# A nanobody on the loops of a cupin domain

The surface this nanobody covers on its target, a cupin domain-containing protein from Sedimentibacter, is made mostly of loops. At one side, prolines, serines and a glycine lie beside a few charged residues and face the binder's CDR1 and CDR2 loops. At the other, phenylalanines, leucines and a histidine form a largely hydrophobic patch that meets CDR3.

The target sequence: MNYRNTESSIVFNDNQFTKKIVFEDENVLSFVLNFKPGQSLPNHQHENSDLIFIVIQGKGEVQVGEEVQKIQKGSAVLAKGKESFGIPSVEEDLSIFVTLTPKPNNTKFAQEIG

The starting nanobody: QVQLQESGGGLVQPGGSLRLSCAASGFTLSLYPNYWVRQAPEKGLEWVSTITPRRGLTYYKDSVKGRFTVSRDNAKNTLYLQMNSLKPEDAAQYYCAKENDSFSLDDTSLESTIYRGQGTQVTVSS

A model of the two together, with the target as the first chain:
């Protein structure tokens, strides 16, 4: 059984957001991103992977392409591989569970941050 | 071509004030998160303040809350940091910054995730 409790992946850093890996195999990369207010995630894309996330806690905004949407606990977002994705603002300690499928070819996406 | 140019640093006594400016060109400040970061000698970069895109919500490191105020003049494309009640621990090279355009989730340090100018020195002496 591949089981994890994401509570152990909710970790914050004063200087930058954190990324904590949860699942990784050839088909799936999953991690938790954690942001304090004032932190952000630049727009970028995972050209050959779809990105799905759900908000575990907190509030902020997501940007997909040019569209900006407020997000909160329970918000779910799909960004297709050609769409840019970012978190331009965080208003309350934000934790999101992110899954990329298939796993990106760039192995740097599987590295921990924070 | 993206450029950030900081100014307004100097020498002040403890309790004094300084106003830093950051002139931006090659991009519109109000479309991106903008940061103030600082670096003391032989230390890593430290986040100080953020102003969010468009709405301009402001956030501060705990140790500067109530003393520092970030603002943005969209017409001049200029970021400001008003620093009041300066303490010796605030002495550092101060930089304005934006997110690195080539950033991805694989970046592992603050220095690699931001684009910054040359900085302006703030010195606080008793």
């Amino acid at each position: 059984m591949n089981y994890r409790n994401t509570e152990s992946s909710i970790v914050f850093n004063d200087n930058q957001f954190t990324k904590k890996i949860v699942f990784e195999d050839e088909n799936v990369l999953s991690f938790v991103l954690n942001f304090k207010p004032g932190q952000s995630l630049p727009n970028h894309q995972h050209e050959n992977s779809d990105l799905i996330f759900i908000v575990i806690q907190g509030k902020g905004e997501v940007q997909v392409g040019e569209e900006v949407q407020k997000i909160q606990k329970g918000s779910a977002v799909l960004a297709k591989g050609k769409e840019s994705f970012g978190i331009p603002s965080v208003e309350e300690d934000l934790s999101i569970f992110v899954t990329l499928t298939p796993k990106p070819n760039n192995t740097k996406f599987a590295q921990e941050i924070g | 071509q993206v450029q950030l140019q900081e100014s307004g640093g100097g020498l002040v006594q403890p309790g004094g004030s300084l106003r830093l400016s950051c002139a931006a060109s090659g991009f519109t400040l109000s479309l991106y998160p903008n940061y103030w970061v600082r670096q003391a000698p032989e230390k890593g970069l430290e986040w100080v303040s953020t102003i969010t895109p468009r709405r301009g919500l402001t956030y501060y490191k705990d140790s500067v809350k109530g003393r520092f105020t970030v603002s943005r003049d969209n017409a001049k494309n200029t970021l400001y940091l008003q620093m009041n009640s300066l303490k010796p621990e605030d002495a550092a090279q101060y930089y304005c910054a934006k997110e690195n355009d080539s950033f991805s989730l694989d970046d592992t340090s603050l220095e690699s995730t931001i684009y910054r100018g040359q900085g302006t020195q703030v010195t606080v002496s008793s």

All the structures and outcomes here are computed by a structural model, so they are plausible but have not been checked by experiment. Each variant makes one or more swaps in the incumbent, the best design up to that point. Swaps always refer to binder residues, and numbering runs sequentially along each chain, without an antibody numbering scheme.

## Around the target's prolines

The first variant is Pro53Trp + Glu99Ala + Phe103Tyr. In the starting binder, Pro53 rests on the target's Pro88, Glu99 on its Pro42, and Phe103 against its Phe17, Leu41 and Pro42. The variant ranks far lower, and the model cannot place it reliably on the target. A bulky tryptophan or an added hydroxyl among hydrophobic neighbours could be the trouble, but the three effects cannot be separated.

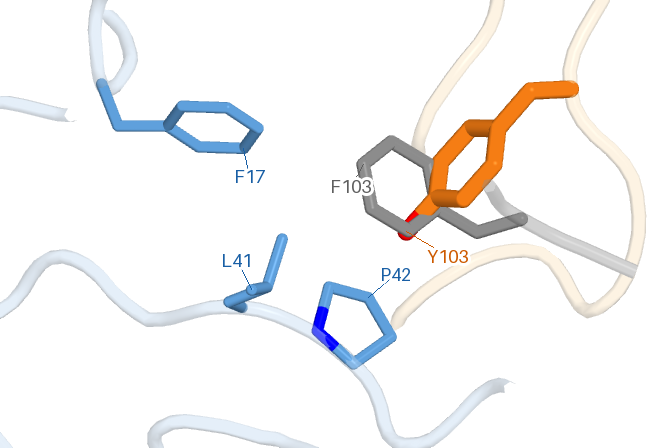
Phe103Tyr laid onto the starting pose, with the old side chain in gray, the new one in orange, and the target's Phe17, Leu41 and Pro42 in blue. These views use one predicted model apiece and draw its polar contacts as dashes; the text follows the consensus of the predictions, so the two can differ.

Leu57Ile changes a CDR2 residue that lies against the target's Glu91. It ranks lower, with no dependable binding arrangement. Isoleucine is the same size as leucine but branches closer to the backbone, so shape may matter here.

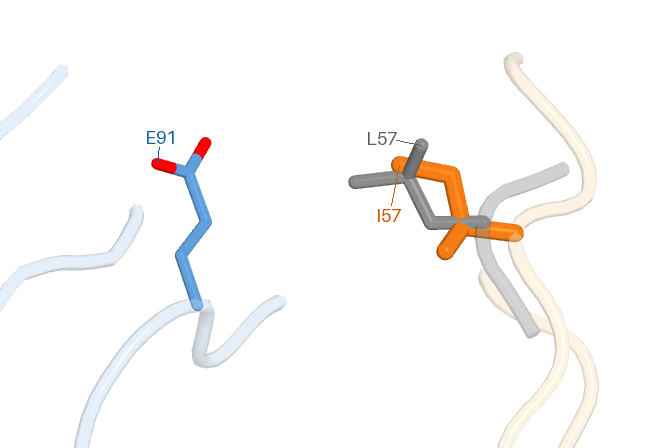
Leu57Ile beside the target's Glu91.

Glu99Pro replaces the CDR3 glutamate that touches the target's Pro42. This variant ranks far higher and becomes the incumbent. Proline keeps that contact, and the binder's Thr113 now reaches the target's Phe17. Meanwhile, binder Pro33 eases away from target Ser40, and binder Tyr59 loses a hydrogen bond to the backbone of target Val90. A nonpolar ring probably suits the target's proline better than a charged group does, and it may also steady the base of CDR3.

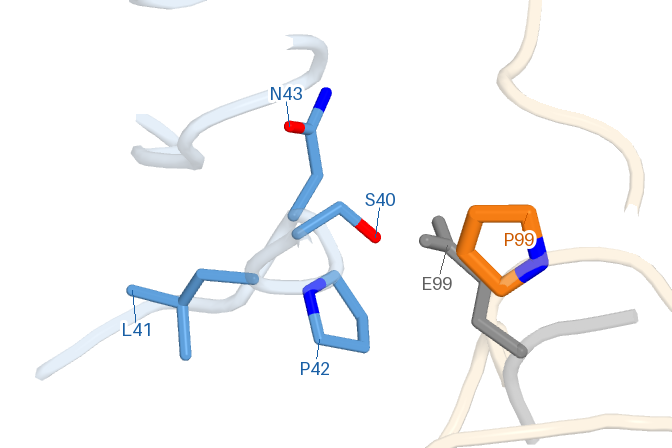
Glu99Pro with the target's Ser40, Leu41, Pro42 and Asn43.

## CDR3 and the hydrophobic patch

Phe103Leu + Leu105Arg + Leu110Ile alters three CDR3 residues. In the incumbent, Phe103 sits against the target's Leu41, Pro42 and His44, while Leu110 only grazes its Asn15 and Gln16. Binder Leu105 nestles among the target's Phe17, Phe31, Leu41, His44, His46 and Phe109, with a backbone hydrogen bond to its Lys19. The combination ranks far worse and yields no trustworthy complex. A charged arginine in such oily surroundings is a natural suspect, though that swap is not tested alone.

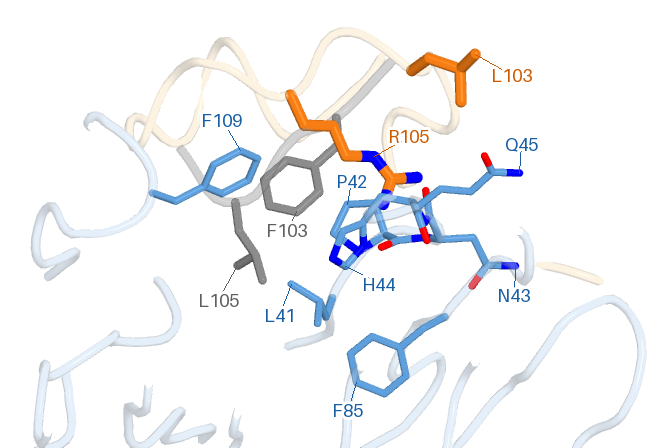
Leu105Arg and Phe103Leu laid onto the incumbent's pose, near the target's Leu41, Pro42, His44 and Phe109.

Ser104Gly removes a small side chain that just brushes the target's Phe109. The design ranks far lower, and its position on the target becomes uncertain. So faint a contact does not explain the drop. Glycine may loosen the backbone that positions the binder's Phe103 and Leu105 on either side.

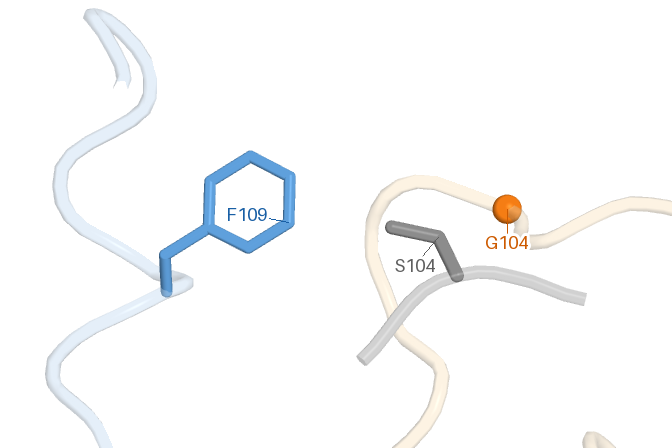
Ser104Gly overlaid on the incumbent's pose, next to the target's Phe109.

The binder's Asp106 hydrogen-bonds to the target's Asn106 and leans on its Lys108 and Phe109. With Asp106Tyr, the design ranks worse. Tyrosine retains only the Lys108 contact, and binder Thr113 slips off target Phe17. The ring apparently cannot make up for the hydrogen bond, or for a negative charge near a lysine.

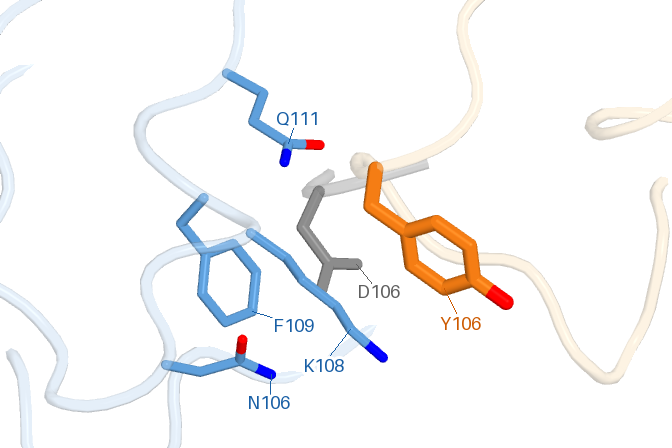
Asp106Tyr with the target's Asn106, Lys108, Phe109 and Gln111.

## The rim and the middle of the site

Arg55Lys keeps a positive charge in CDR2, where arginine forms a salt bridge with the target's Glu91 and lies near its similarly charged Lys70. The variant ranks about level with the incumbent, which stays. Lysine loses the salt bridge and remains close to target Lys70, suggesting that this bridge adds little overall.

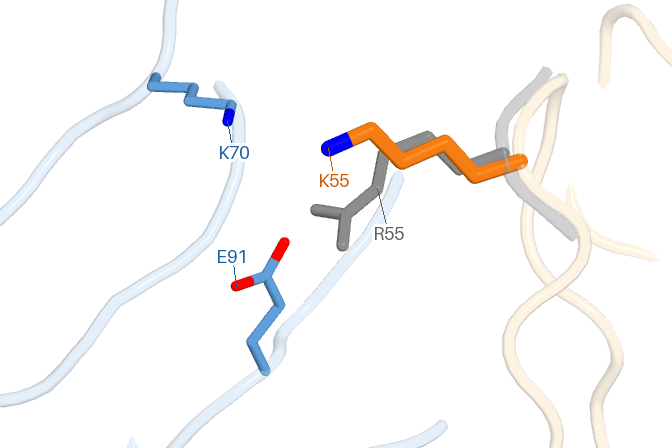
Arg55Lys near the target's Lys70 and Glu91.

In CDR1, Pro33Tyr puts an aromatic ring where proline lightly touches the target's Ser40 and Pro88. It ranks far worse, and the model settles on no convincing placement. There may be too little room for tyrosine, or the loop may depend on proline's stiffness.

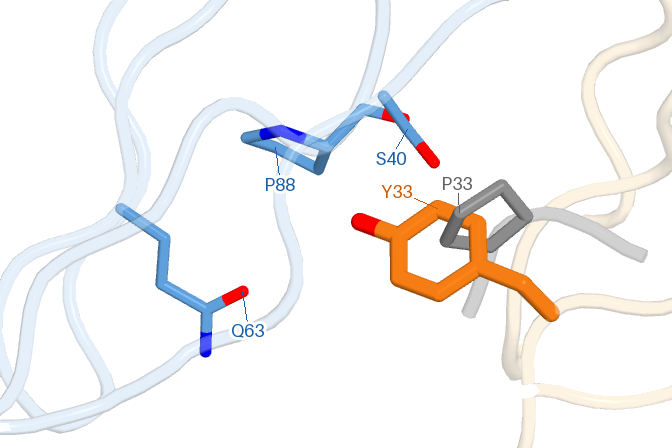
Pro33Tyr with the target's Ser40, Gln63 and Pro88.

Pro53Ser + Pro99Ile + Phe103Met exchanges three rings for open side chains. The two binder prolines meet the target's Pro88 and Pro42 respectively, and the phenylalanine covers its Leu41, Pro42 and His44. The result ranks far below the incumbent. No reliable complex emerges, perhaps because ring packing and loop rigidity are lost together, but no single swap can be blamed.

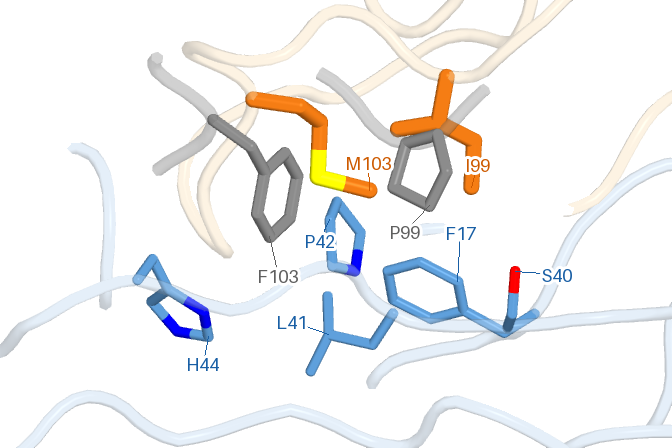
Phe103Met and Pro99Ile among the target's Phe17, Ser40, Leu41, Pro42 and His44.

Ser109Met lengthens a CDR3 residue that skims the target's Gln16. This one ranks lower. Methionine finds no lasting partner, and binder Thr113 loses touch with target Phe17. The swap probably leaves a greasy side chain exposed with nothing gained in return.

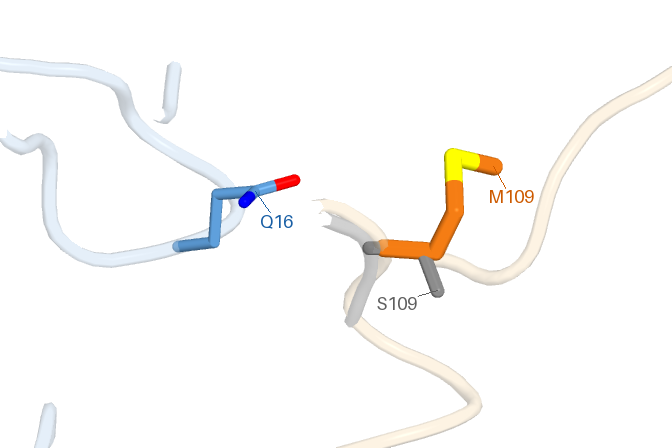
Ser109Met beside the target's Gln16.

Pro33Leu + Thr50Asn + Arg55Lys spans CDR1 and CDR2. Binder Thr50 sits on the target's Gly38 and hydrogen-bonds to its backbone, while the proline grazes target Ser40 and Pro88 and the arginine pairs with target Glu91. Together the swaps rank far worse, leaving the binding geometry unresolved. Since Arg55Lys alone makes little difference, the cause more likely lies at position 33, position 50 or both.

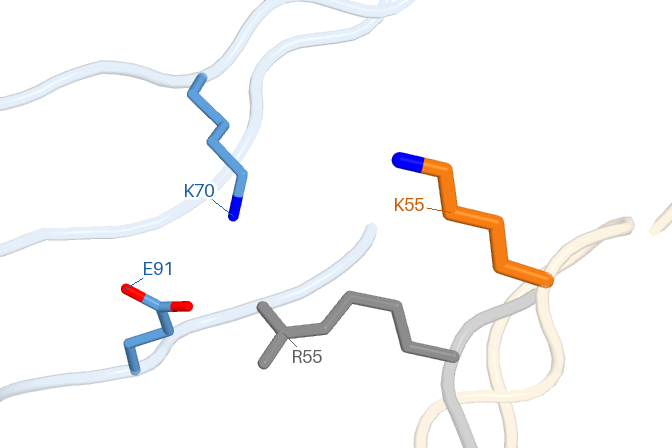
The Arg55Lys swap of this variant, with the target's Lys70 and Glu91.

## Along the target loop from Pro37 to His44

Phe103Asn puts a small polar amide in place of the ring that lies on the target's Leu41, Pro42 and His44. It ranks far lower, with no credible docked arrangement. This swap stands alone, so it points directly to position 103, where a broad hydrophobic surface seems to be needed.

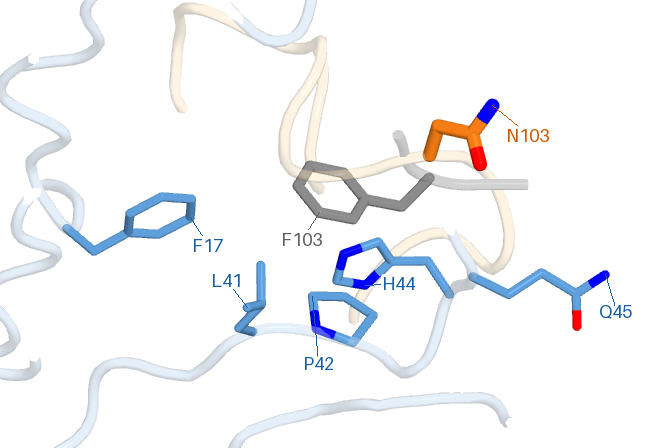
Phe103Asn with the target's Phe17, Leu41, Pro42, His44 and Gln45.

Tyr35Ser + Tyr59His + Phe103Val changes that same phenylalanine and two tyrosines. Binder Tyr35 hydrogen-bonds to the target's Ser40, and binder Tyr59 lies over its Pro37 and Gly38. The variant ranks far worse.

Histidine preserves the packing at position 59 and adds a hydrogen bond to the backbone of target Val90, but serine only brushes target Gly38 and valine makes no steady contact. Binder Leu105 also loses the target's Phe17, Phe31 and Lys19. New contacts from binder Pro33 to target Ser40 and from binder Thr108 to target Gln16 do not compensate. The losses at positions 35 and 103 are plausible causes, although their shares are unknown.

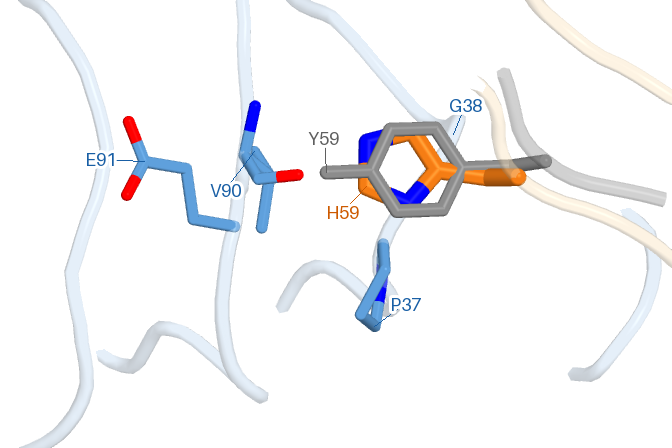
Tyr59His with the target's Pro37, Gly38, Val90 and Glu91.

Tyr59Phe + Asn100Ser + Thr108Val also changes the tyrosine over the target's Pro37 and Gly38. In CDR3, Asn100 barely reaches target Pro42, and Thr108 has only glancing contact with target Gln16, Gln111, Glu112 and Ile113. The trio ranks higher, and all three swaps join Pro99 in the new incumbent.

Phenylalanine keeps the tyrosine's packing, and serine lightly touches target Pro42 and Asn43. Valine settles against the target's Phe17 and Ile113 and makes a backbone hydrogen bond to its Gln16. Trading threonine's hydroxyl for a methyl group plausibly suits those hydrophobic neighbours, but the gain belongs to the three swaps as a set.

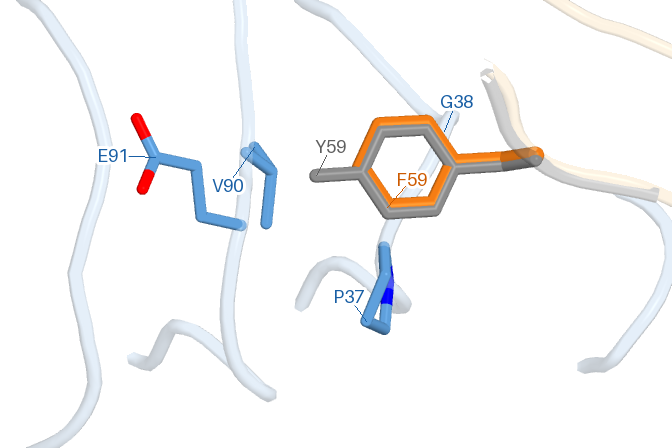
Tyr59Phe with the target's Pro37, Gly38, Val90 and Glu91.

Thr50Tyr enlarges the CDR2 residue that touches the target's Gly38 and hydrogen-bonds to its backbone. The design ranks far lower and can no longer be positioned with confidence. Glycine allows a partner to come very close, so tyrosine probably crowds the site while also removing threonine's hydrogen bond.

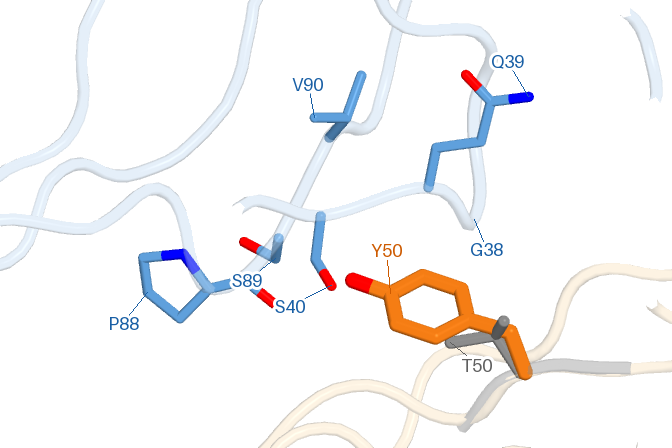
Thr50Tyr laid onto the incumbent's pose, near the target's Gly38, Gln39, Ser40 and Ser89.

Phe103Thr shrinks the side chain that now contacts the target's Phe17, Leu41, Pro42 and His44. It ranks far worse. Threonine holds no stable contact, binder Leu105 loses target Lys19 and Phe31, and the binder's framework Leu45 loses a backbone hydrogen bond to target Asn15. Binder Arg55 gains a salt bridge to target Glu61 and binder Phe59 reaches target Glu91, without rescuing the design. As in the valine-containing variant, Leu105 is disturbed too, which suggests that the ring helps seat this stretch of CDR3.

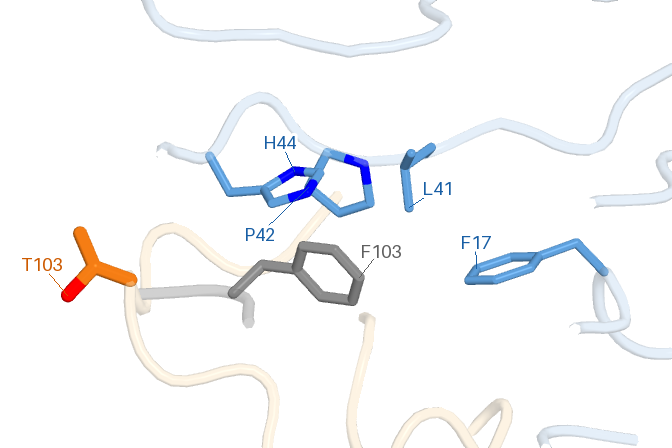
Phe103Thr with the target's Phe17, Leu41, Pro42 and His44.

## The target's C-terminal stretch and its Gly38 loop

Asp106Arg reverses the charge of a binder residue that hydrogen-bonds to the target's Asn106 and packs against that residue, Lys108 and Phe109. The variant ranks below the incumbent. Arginine touches all three but lacks the hydrogen bond. Binder Leu105 also loses target Lys19 and Phe31, and binder Thr113 loses target Phe17. Both replacements tried here give up the hydrogen bond and the negative charge, so either feature could be what favors aspartate.

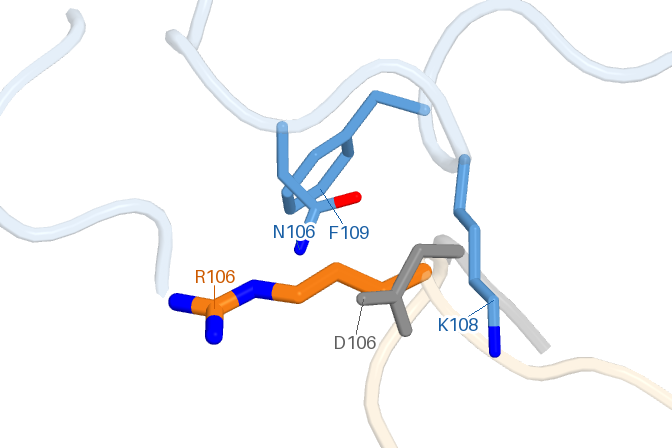
Asp106Arg with the target's Asn106, Lys108 and Phe109.

Thr113Phe offers a large ring where the binder's threonine meets the target's Phe17 and Pro42. It ranks lower. The ring keeps target Phe17 and trades target Pro42 for Ile113. Binder Val108 loses its own contact with Phe17, and binder Leu45 loses its bond to target Asn15, although binder Arg55 gains a salt bridge to target Glu61. The extra bulk seems to compete with neighbours for the same surface.

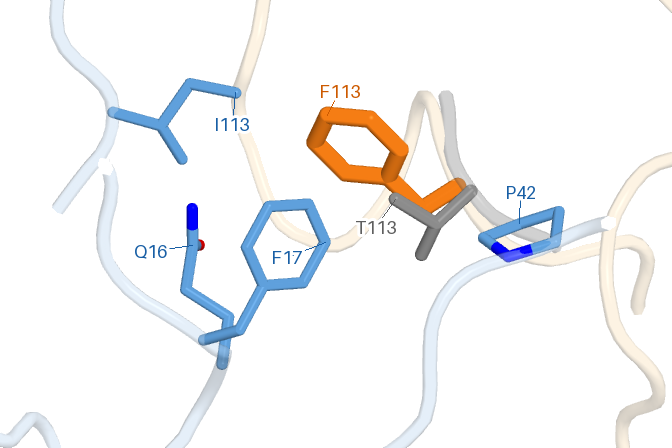
Thr113Phe among the target's Gln16, Phe17, Pro42 and Ile113.

Thr50Asp + Thr52Ser + Pro99Val alters residues that rest on the target's Gly38, Ser89 and Pro42 respectively, the first with a hydrogen bond as well. This variant ranks far lower, and no clear binding mode is predicted. A negative charge close to the target backbone or a less constrained CDR3 could contribute, but the swaps are not tested separately.

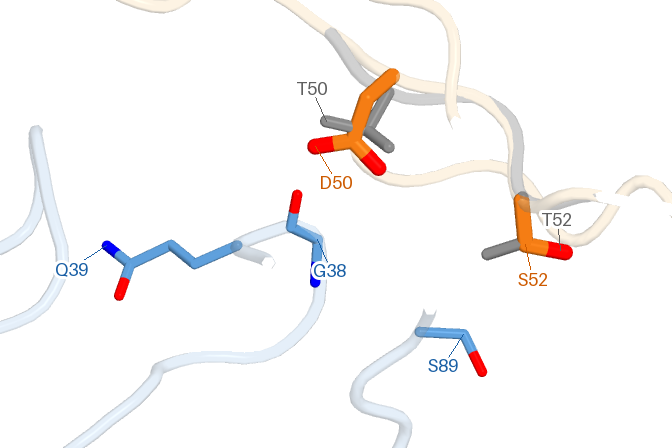
Thr50Asp and Thr52Ser overlaid on the incumbent's pose, with the target's Gly38, Gln39 and Ser89.

## The whole interface

The best design overall carries Tyr59Phe + Glu99Pro + Asn100Ser + Thr108Val. It ranks far higher than the starting nanobody, and its interface is predicted with confidence.

Its sequence: QVQLQESGGGLVQPGGSLRLSCAASGFTLSLYPNYWVRQAPEKGLEWVSTITPRRGLTFYKDSVKGRFTVSRDNAKNTLYLQMNSLKPEDAAQYYCAKPSDSFSLDDVSLESTIYRGQGTQVTVSS

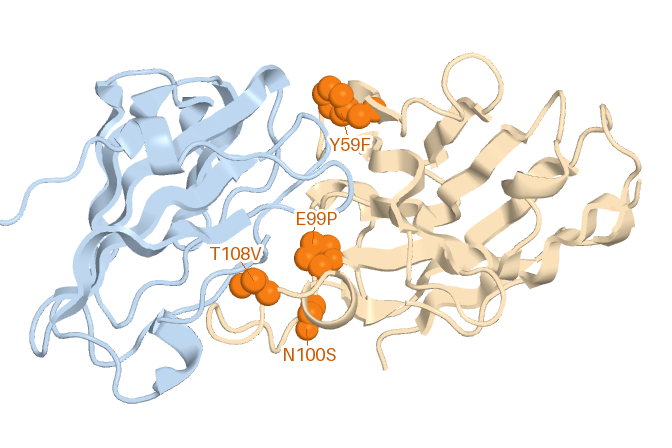
The final complex, with the target in pale blue, the binder in pale orange, and the side chains that differ from the start as orange spheres.

Against this target, the predictions favor a well-shaped, hydrophobic CDR3. The clearest evidence is for proline at binder position 99, against target Pro42, and phenylalanine at 103, across target Phe17, Leu41, Pro42 and His44. Binder Leu105 fills the adjoining patch around target Phe31, Leu33 and Phe109, with serine preferred over glycine before it and a hydrogen-bonding aspartate after it. The binder's compact Val108 and Thr113 share target Phe17, though valine's benefit is seen only alongside Phe59 and Ser100.

Across CDR1 and CDR2, the model prefers a close fit: proline at 33, a small hydrogen-bonding threonine at 50, and leucine at 57. The best design also keeps Tyr35, Pro53 and an aromatic ring at 59, none of them tested alone, while its framework Leu45 and Trp47 make backbone hydrogen bonds to target Asn15. Binder position 55 accepts either arginine or lysine.

The predictions argue against large rings at binder positions 33, 50, 106 and 113, small polar residues at 103, a positive charge at 106, and methionine at 109. They also suggest caution with residues that hardly touch the target, since these may hold the loops in the shape the interface needs.